Fitting a helix to a strand-and-loop surface

A surface made of strands and loops poses a mixed problem for a helical binder. It must cover nonpolar groups while supplying partners for the charges and backbone atoms that lose their water nearby. The target here is an S-adenosyl-L-methionine-binding protein from Fundidesulfovibrio, possibly a single domain of it, and the binder is an 83-residue minibinder. All structures and effects on binding are computed, not measured, and may be mistaken.

Target sequence: MPFVRVPVIGVLRTPHFTLEAIPRQAHLAPQAVGRAELYPEFAPGLKGIAPGDRVVLTFRFHKARRTELTTTTRSTGRVCGVFASRSPRRPSRLGESVVEVTAVEPSALVFRGVDMLDGTPLLDIKPWIGPDRDRG

Starting binder: SRTGRQLKQILADLEKLLAAIAKVKANVVRANFEFDHSRIGGRYNLLVDSLEKQGGVDQDFLREVRRRLADLTRAVQAELAAQ

Backbone model:
Amino acid sequence: MPFVRVPVIGVLRTPHFTLEAIPRQAHLAPQAVGRAELYPEFAPGLKGIAPGDRVVLTFRFHKARRTELTTTTRSTGRVCGVFASRSPRRPSRLGESVVEVTAVEPSALVFRGVDMLDGTPLLDIKPWIGPDRDRG
Amino acid sequence: SRTGRQLKQILADLEKLLAAIAKVKANVVRANFEFDHSRIGGRYNLLVDSLEKQGGVDQDFLREVRRRLADLTRAVQAELAAQ
């Protein structure tokens, strides 16, 4: 099995301390807010990101312990391949989320649209490009 | 109890957050107050989930904590919107 090494560029801080907490009711908390804290050597890479931007965070499902190449949908009981799903039990454990940036700091972003655990390793940040922008 | 102290600490943290927000106008500081508020909410939800699984918490105490948390949350949200 070929592997590649990728740097961890930072950590995601979120209000979700367990997997069960992610689909929480918001009656005591506003929309979930997270913070991407970069290691200082990667901080210059934040140049050009501004509040209001949407970005794609690439991160690792660090709590998923094994790969399952098939999964069963709960609504239908039908089996599908892991790549036809959003299961964290995928080969590379990669997760992606589109988030809205609300603040930029020298080594951090604050964002809305949080759907990952506190302490999740951050691998990359890219601008969100909608379907029409990809074709020009 | 340990749980009671943790809930009282969450209330105290919200009160401190509200006081800090009232002193600051910068957008980046406001965003971090929103982050802090969100994390306090996460701590509360984690604690309540543990209590519901284990049981044994005074329901009158829990009801009062929920009432105060709702009031403080509304005050925090109102102060953030005013900034």
């Amino acid at each position: 099995m070929p592997f590649v090494r990728v740097p961890v560029i930072g950590v995601l801080r979120t209000p979700h301390f367990t997997l069960e907490a992610i689909p929480r009711q918001a009656h005591l908390a506003p929309q979930a807010v997270g913070r991407a804290e970069l290691y200082p050597e990667f901080a210059p890479g934040l140049k050009g990101i501004a509040p209001g931007d949407r970005v794609v965070l690439t991160f690792r499902f660090h709590k998923a312990r094994r790969t399952e190449l098939t999964t069963t949908t709960r609504s239908t009981g039908r089996v599908c391949g892991v790549f036809a799903s959003r299961s964290p039990r995928r080969p590379s454990r990669l997760g992606e989320s589109v988030v809205e940036v609300t603040a930029v700091e020298p080594s951090a972003l604050v964002f809305r649209g949080v759907d990952m655990l506190d302490g999740t390793p951050l691998l990359d940040i890219k601008p969100w490009i909608g379907p029409d922008r990809d074709r020009g | 109890s340990r749980t009671g102290r943790q809930l009282k600490q969450i209330l105290a943290d919200l009160e401190k957050l509200l006081a800090a927000i009232a002193k600051v106008k910068a957008n980046v500081v406001r965003a971090n107050f929103e982050f802090d508020h969100s994390r306090i909410g996460g701590r509360y939800n984690l604690l309540v989930d543990s209590l519901e699984k284990q049981g044994g918490v005074d329901q009158d105490f829990l009801r009062e904590v929920r009432r105060r948390l709702a009031d403080l949350t509304r005050a925090v949200q109102a102060e953030l919107a005013a900034q």

The binder initially engages through helix 2. Its F35 rests on target strand residues R13, V33, G34 and R35, with binder V28, A31 and N32 meeting the neighboring strand surface. Further along, binder S38, R39 and R43 reach the target loop containing T14, P15 and F17. Each round mutates the parent, meaning the best design so far, and is judged against it.

Round 1. Owing to H37D, the complex is predicted to weaken. Binder H37, on helix 2, only grazes target L28, and the variant has no reliable docked position. Aspartate is shorter, charged and less suited to a nonpolar neighbor, though so faint a contact hardly explains the result. The starting design remains the parent.

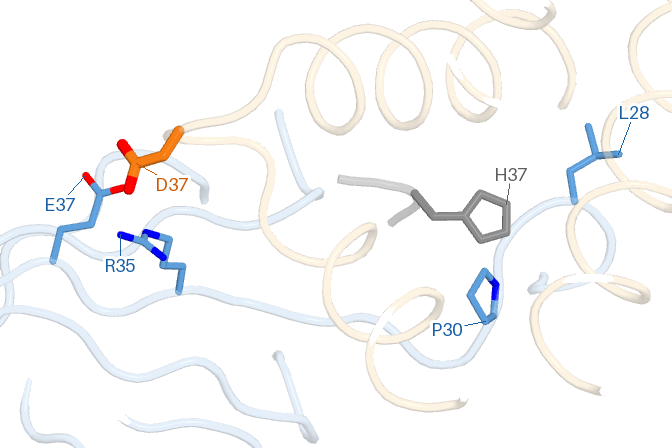
H37D overlaid on the parent's pose near target L28, P30, R35 and E37, with the old side chain gray, the new one orange and target residues blue. Only one of the repeated predictions is pictured each time, with dashes for its possible hydrogen bonds; the text counts only contacts that most of the models share.

Round 2. V28Q/F35E/S38I is expected to impair binding. In the parent, V28 lies against target E105, F35 covers the strand patch, and S38 hydrogen-bonds to the backbone of target V33. The variant's placement is uncertain. Glutamate cannot reproduce a ring's broad packing, and isoleucine has no hydroxyl, so either could be responsible.

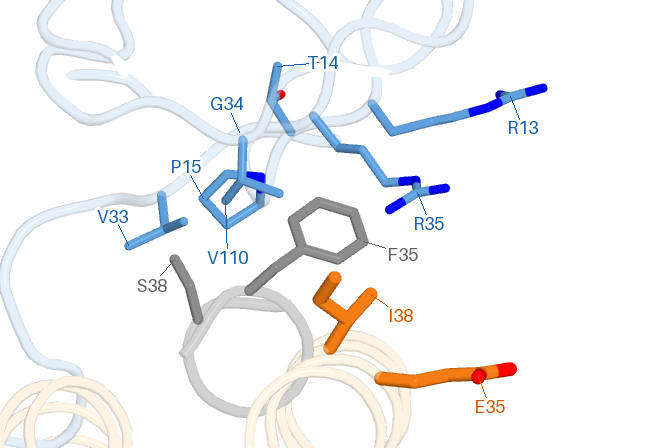
F35E and S38I overlaid on the parent's pose, near target R13, P15, V33, G34 and R35.

Round 3. Adding E34Y/F35Y/R39H to the binder makes predicted binding weaker. No dependable pose emerges. The mutations remove the charge that pairs E34 with target R112, add a hydroxyl to the packed ring, and shorten R39, which reaches target T14, F17 and D118. Tyrosine is a conservative replacement for phenylalanine, but its own effect cannot be separated here.

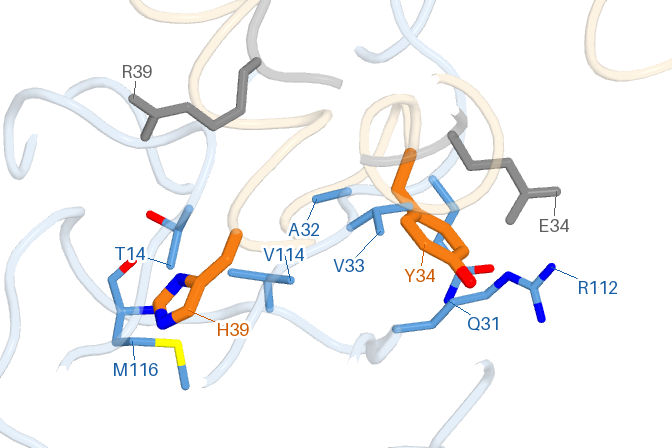
R39H and E34Y overlaid on the parent's pose, with target T14, V33 and R112 among the residues drawn.

Round 4. The verdict on E34Q/G42I/L69V is poorer predicted binding. Besides neutralizing E34, the set puts a branched side chain where G42 skims target P15 and F17, and shortens L69 on helix 3, which brushes target L28. Crowding at position 42 is plausible, although the variant docks too uncertainly to show it.

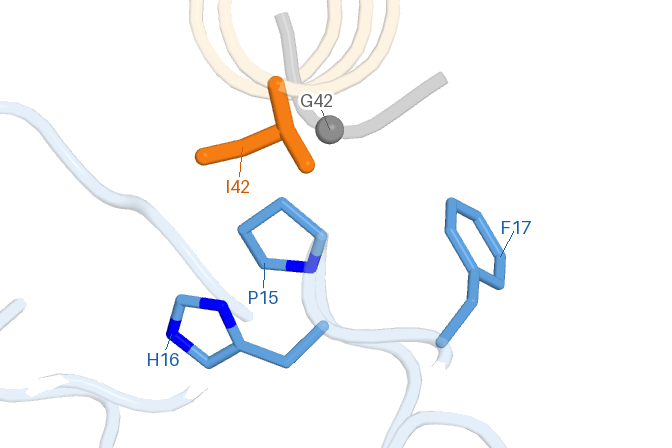
G42I beside target P15, H16 and F17.

Round 5. With F35N/L46M/D49Y, the modelled complex weakens and lacks a trustworthy pose. Asparagine offers the target strands a small polar amide in place of a ring. Tyrosine gives up the salt bridge from D49 to target R24, while methionine alters a marginal contact with target F17 and T18. The starting design is still the parent.

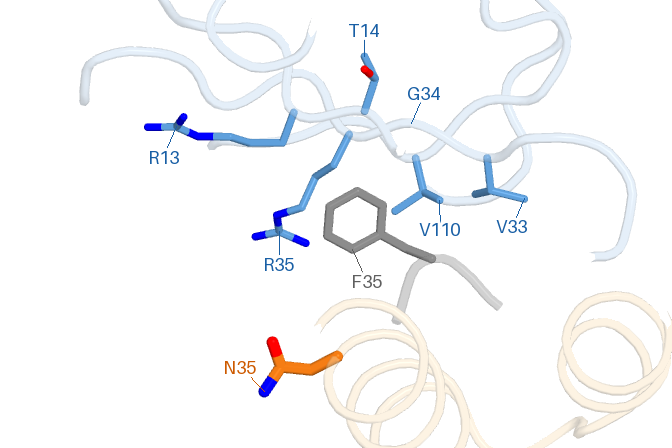
F35N overlaid on the parent's pose, near target R13, V33, G34 and R35.

Round 6. E79K is predicted to improve binding. Position 79, on helix 3, has no lasting contact with the target as either glutamate or lysine, so contacts do not explain the gain. The charge reversal might act through overall electrostatics or the binder's own fold. This variant becomes the parent.

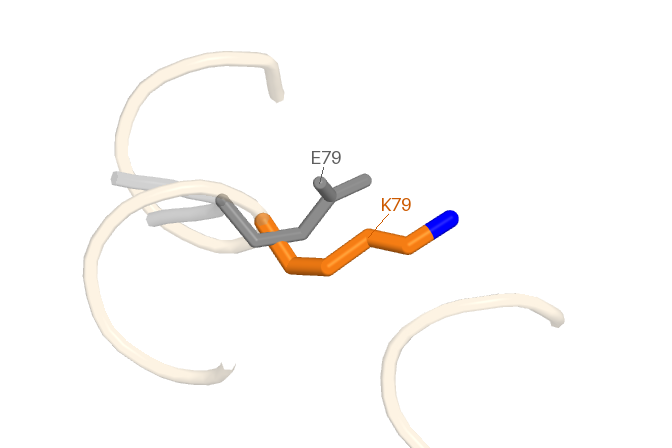
E79K, with no target residue close enough to draw.

Round 7. Introducing E34Q/L69E is expected to tighten binding. The salt bridge to target R112 gives way to light contact between Q34 and target V33 and R112. Position 69 no longer brushes target L28, and binder H37 loses its packing against target P30. These losses do not account for an improvement, but they suggest the salt bridge is dispensable, as exposed ion pairs often are. Both mutations join E79K in the parent.

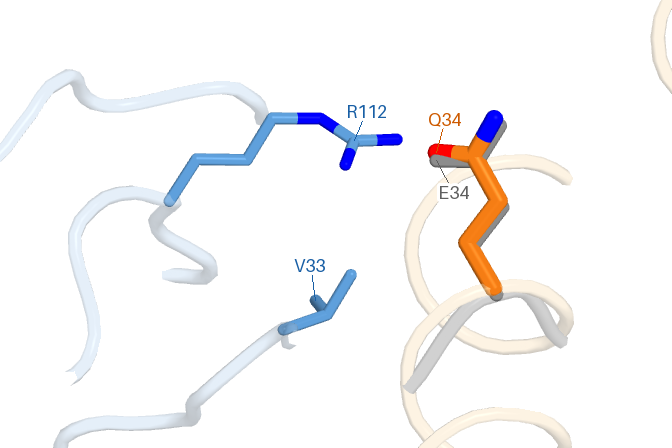
E34Q beside target V33 and R112.

Round 8. For Q54I, the prediction is much poorer binding. Binder Q54, on helix 2, makes no regular contact with the target, yet the variant cannot be placed reliably. The interface offers no explanation, though a β-branched, hydrophobic residue might disturb the helix. The parent is retained.

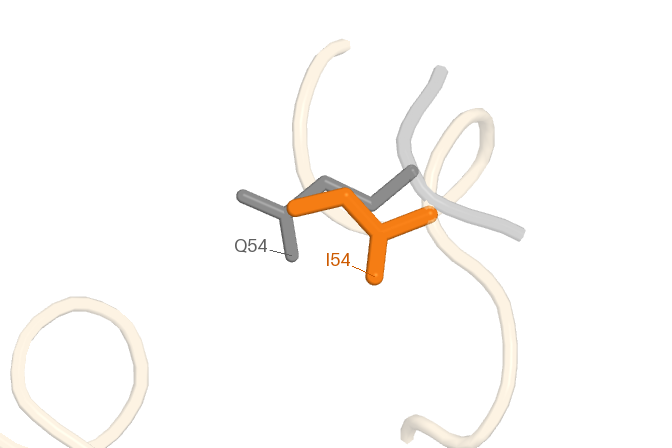
Q54I overlaid on the parent's pose, with no target residue near enough to show.

Round 9. Owing to D13N/K23N/Q34E, the complex is expected to weaken sharply. Binder D13 and K23 lie on helix 1, without sustained target contacts, and position 34 regains its original glutamate. No convincing pose results. Two asparagines, which favor helices poorly, could unsettle the scaffold, but the contacts identify no cause.

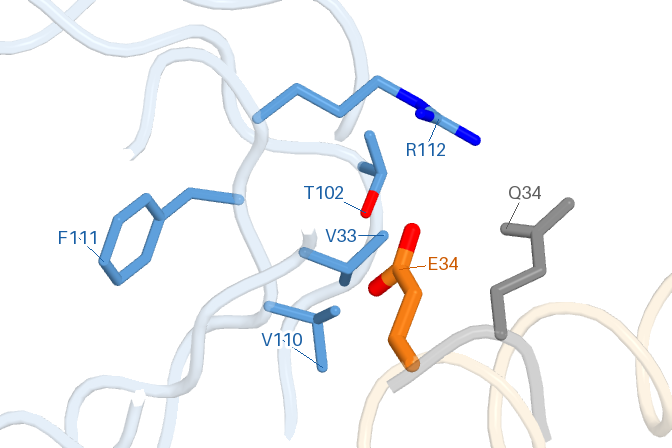
Q34E overlaid on the parent's pose, near target V33, V110 and R112.

Round 10. V28R/N32Y/R39Q is predicted to impair binding severely. In the parent, V28 fits against target A103 and E105, and N32 hydrogen-bonds to target R35 and E105. Both become much bulkier, while glutamine at 39 lacks the charge to pair with target D118. Any of these could explain why the docking becomes uncertain.

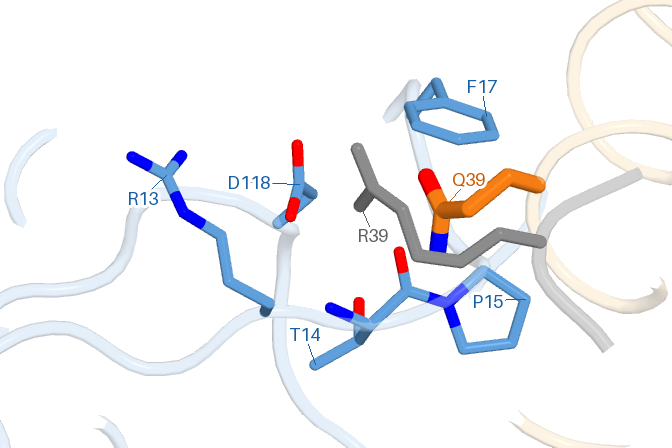
R39Q overlaid on the parent's pose, near target T14, F17 and D118.

Round 11. Adding N32Q/R39K/R43E makes computed binding far weaker. The variant finds no secure pose, although two of its mutations look mild. Glutamine moves the amide one carbon further out, and lysine keeps the charge but lacks arginine's flat, multiple-donor head. Glutamate reverses the charge of R43, which lies against target F17. Geometry may therefore matter as well as charge.

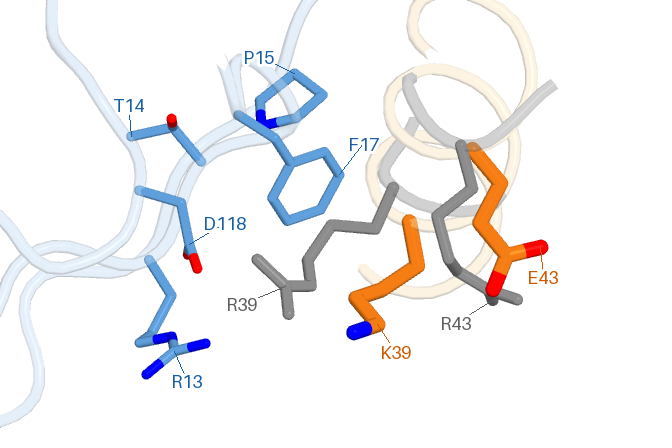
R39K and R43E near target T14, P15, F17 and D118.

Round 12. The result for K8R/S50A/E69L is poorer predicted binding. The three positions, one on each helix, make no persistent target contact before or after, so the cause is not visible at the interface. Restoring leucine at 69 accompanies a loss, just as replacing it with glutamate accompanied a gain, but neither round isolates that position. The parent stands.

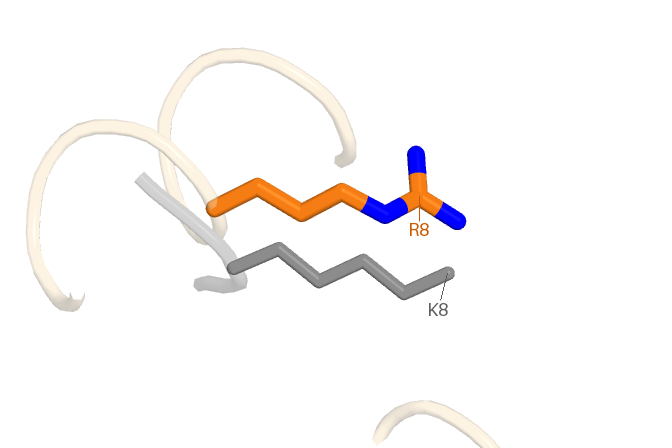
K8R, with no target residue within drawing range.

Round 13. With S38A alone, the modelled complex weakens greatly and has no credible pose. Binder S38 nestles against target P15 and V33 and hydrogen-bonds to the V33 backbone. Alanine is nearly as large and favors helices, but lacks the hydroxyl. This points to the hydrogen bond as important, and agrees with the loss in round 2, which included S38I.

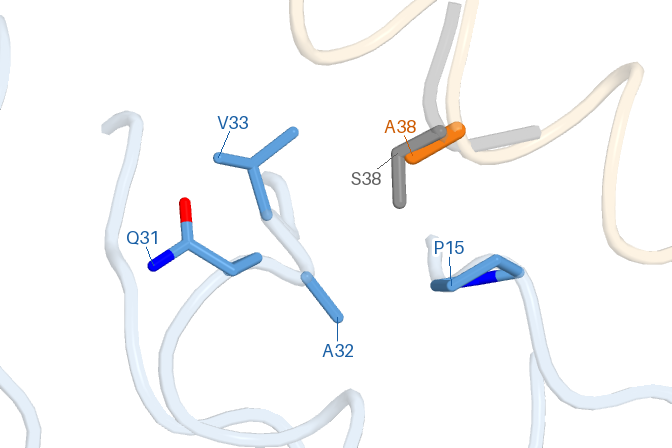
S38A beside target P15, Q31, A32 and V33.

Round 14. F35E/G42W/Q77Y is expected to do great harm to binding. The central ring again becomes a carboxylate, and large aromatics replace G42, close to the target loop, and Q77 on helix 3, which grazes target Q31. With no reliable pose, lost packing cannot be distinguished from new crowding. Nearby target arginines evidently do not suffice to make this glutamate variant favorable.

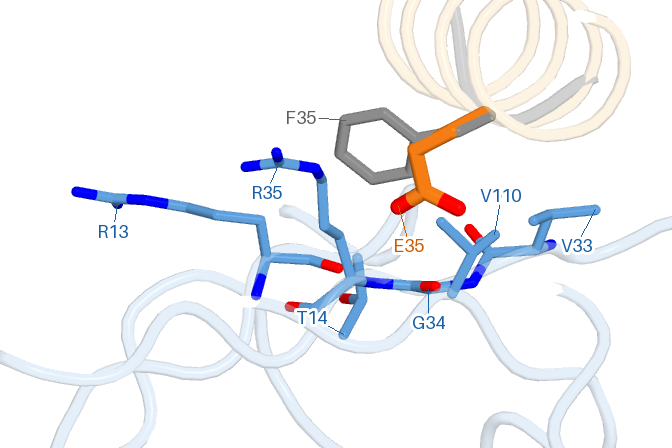
F35E overlaid on the parent's pose, near target R13, V33, G34 and R35.

Round 15. Introducing N27A/S38Q/Q77E leaves predicted binding much weaker. The variant's position is again unresolved. Alanine removes the amide through which N27 can hydrogen-bond to the backbone of target T102, and glutamate adds charge near target Q31. Glutamine at 38 can form hydrogen bonds, but may be too long for the place serine occupies.

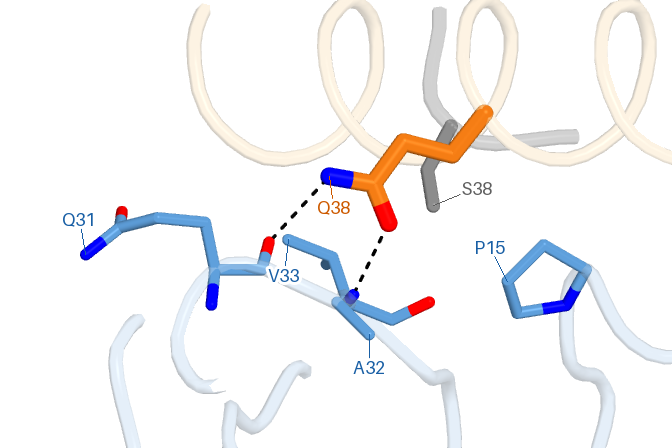
S38Q beside target P15, Q31, A32 and V33.

Round 16. For F35V/R39M/R43D, the prediction is far poorer binding, with no settled pose. Valine is nonpolar but probably too small to cover the strand patch. Methionine keeps some of arginine's length without its bonds to target T14 and D118, and aspartate offers target F17 little to rest on. Hydrophobicity alone seems inadequate, though the three effects are entangled.

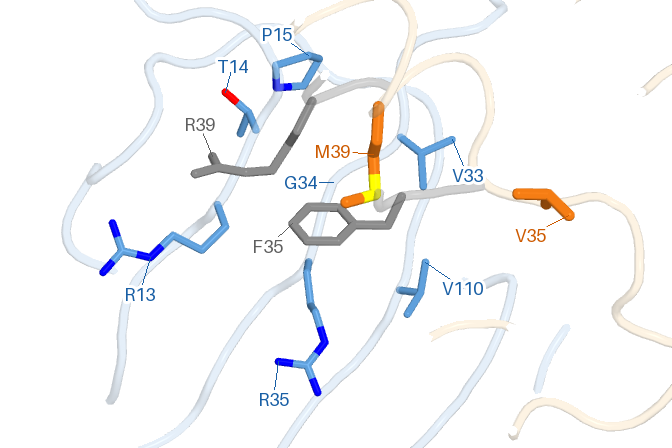
R39M and F35V overlaid on the parent's pose, near target R13, T14, P15, V33 and R35.

Round 17. Owing to E15K, the complex is predicted to weaken drastically. Binder E15 sits on helix 1 with no stable target contact, so the interface does not explain why the variant docks unreliably. The same exchange is predicted to help at position 79, which argues against a simple preference for positive charge. The round 7 design remains the parent.

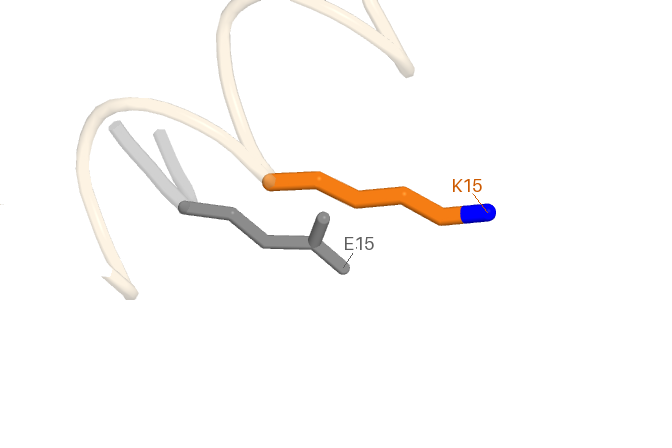
E15K overlaid on the parent's pose, with no target residue close enough to appear.

Round 18. A26D/Q34E/R66Q is predicted to improve binding. Positions 26, in a binder loop, and 66, on helix 3, stay clear of the target. The restored E34 just brushes target V33, without recovering its salt bridge. Binder L46 now packs against target F17, while V28 loses contact with target A103, suggesting a small shift of the helix. No single mutation can be credited, and all three are kept.

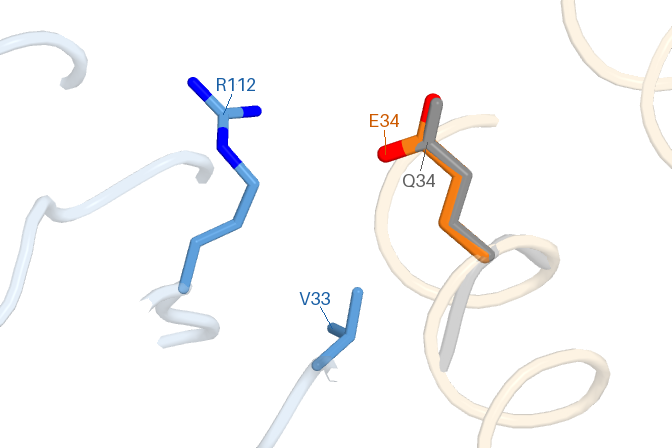
Q34E beside target V33 and R112.

The round 18 design is the best overall, with a confidently modelled interface and far better predicted binding than the start. Its net mutations are A26D/R66Q/L69E/E79K, none of which makes a steady target contact.

Final binder: SRTGRQLKQILADLEKLLAAIAKVKDNVVRANFEFDHSRIGGRYNLLVDSLEKQGGVDQDFLREVQRREADLTRAVQAKLAAQ

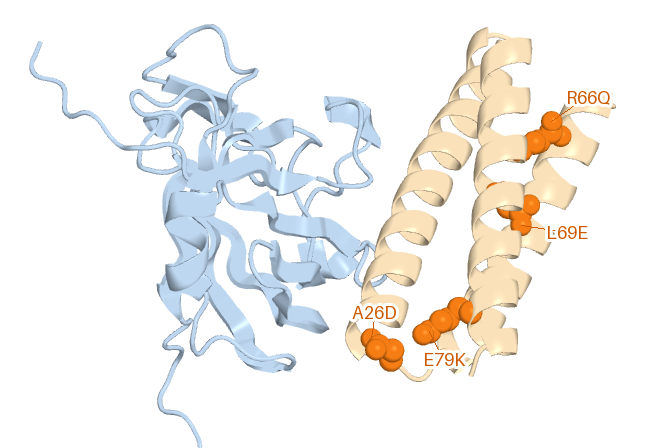
The whole final complex, with the target pale blue, the binder pale orange and side chains that differ from the start as orange spheres.

On this target, the predictions favor a helix with phenylalanine at 35 covering target R13, V33, G34 and R35, serine at 38 bonding to the target V33 backbone, and arginine at 39 joining target T14, F17 and D118. The evidence for serine is the most direct, since the other two are only changed in combination. On the strands, the binder's N27 and N32 supply short amides for target T102, R35 and E105, while its compact V28 and A31 lie against target E105 and V110. At the loop, binder R43 and L46 provide long or nonpolar side chains for target F17.

The salt bridges to target R112 and R24 appear optional, as the final design has neither. The predictions disfavor losing the hydroxyl at binder position 38 or placing aspartate at 37, and, less conclusively, replacing F35 or R39 or adding bulk at 42. Positions away from the interface also need individual testing, since single mutations there shift predicted binding in both directions.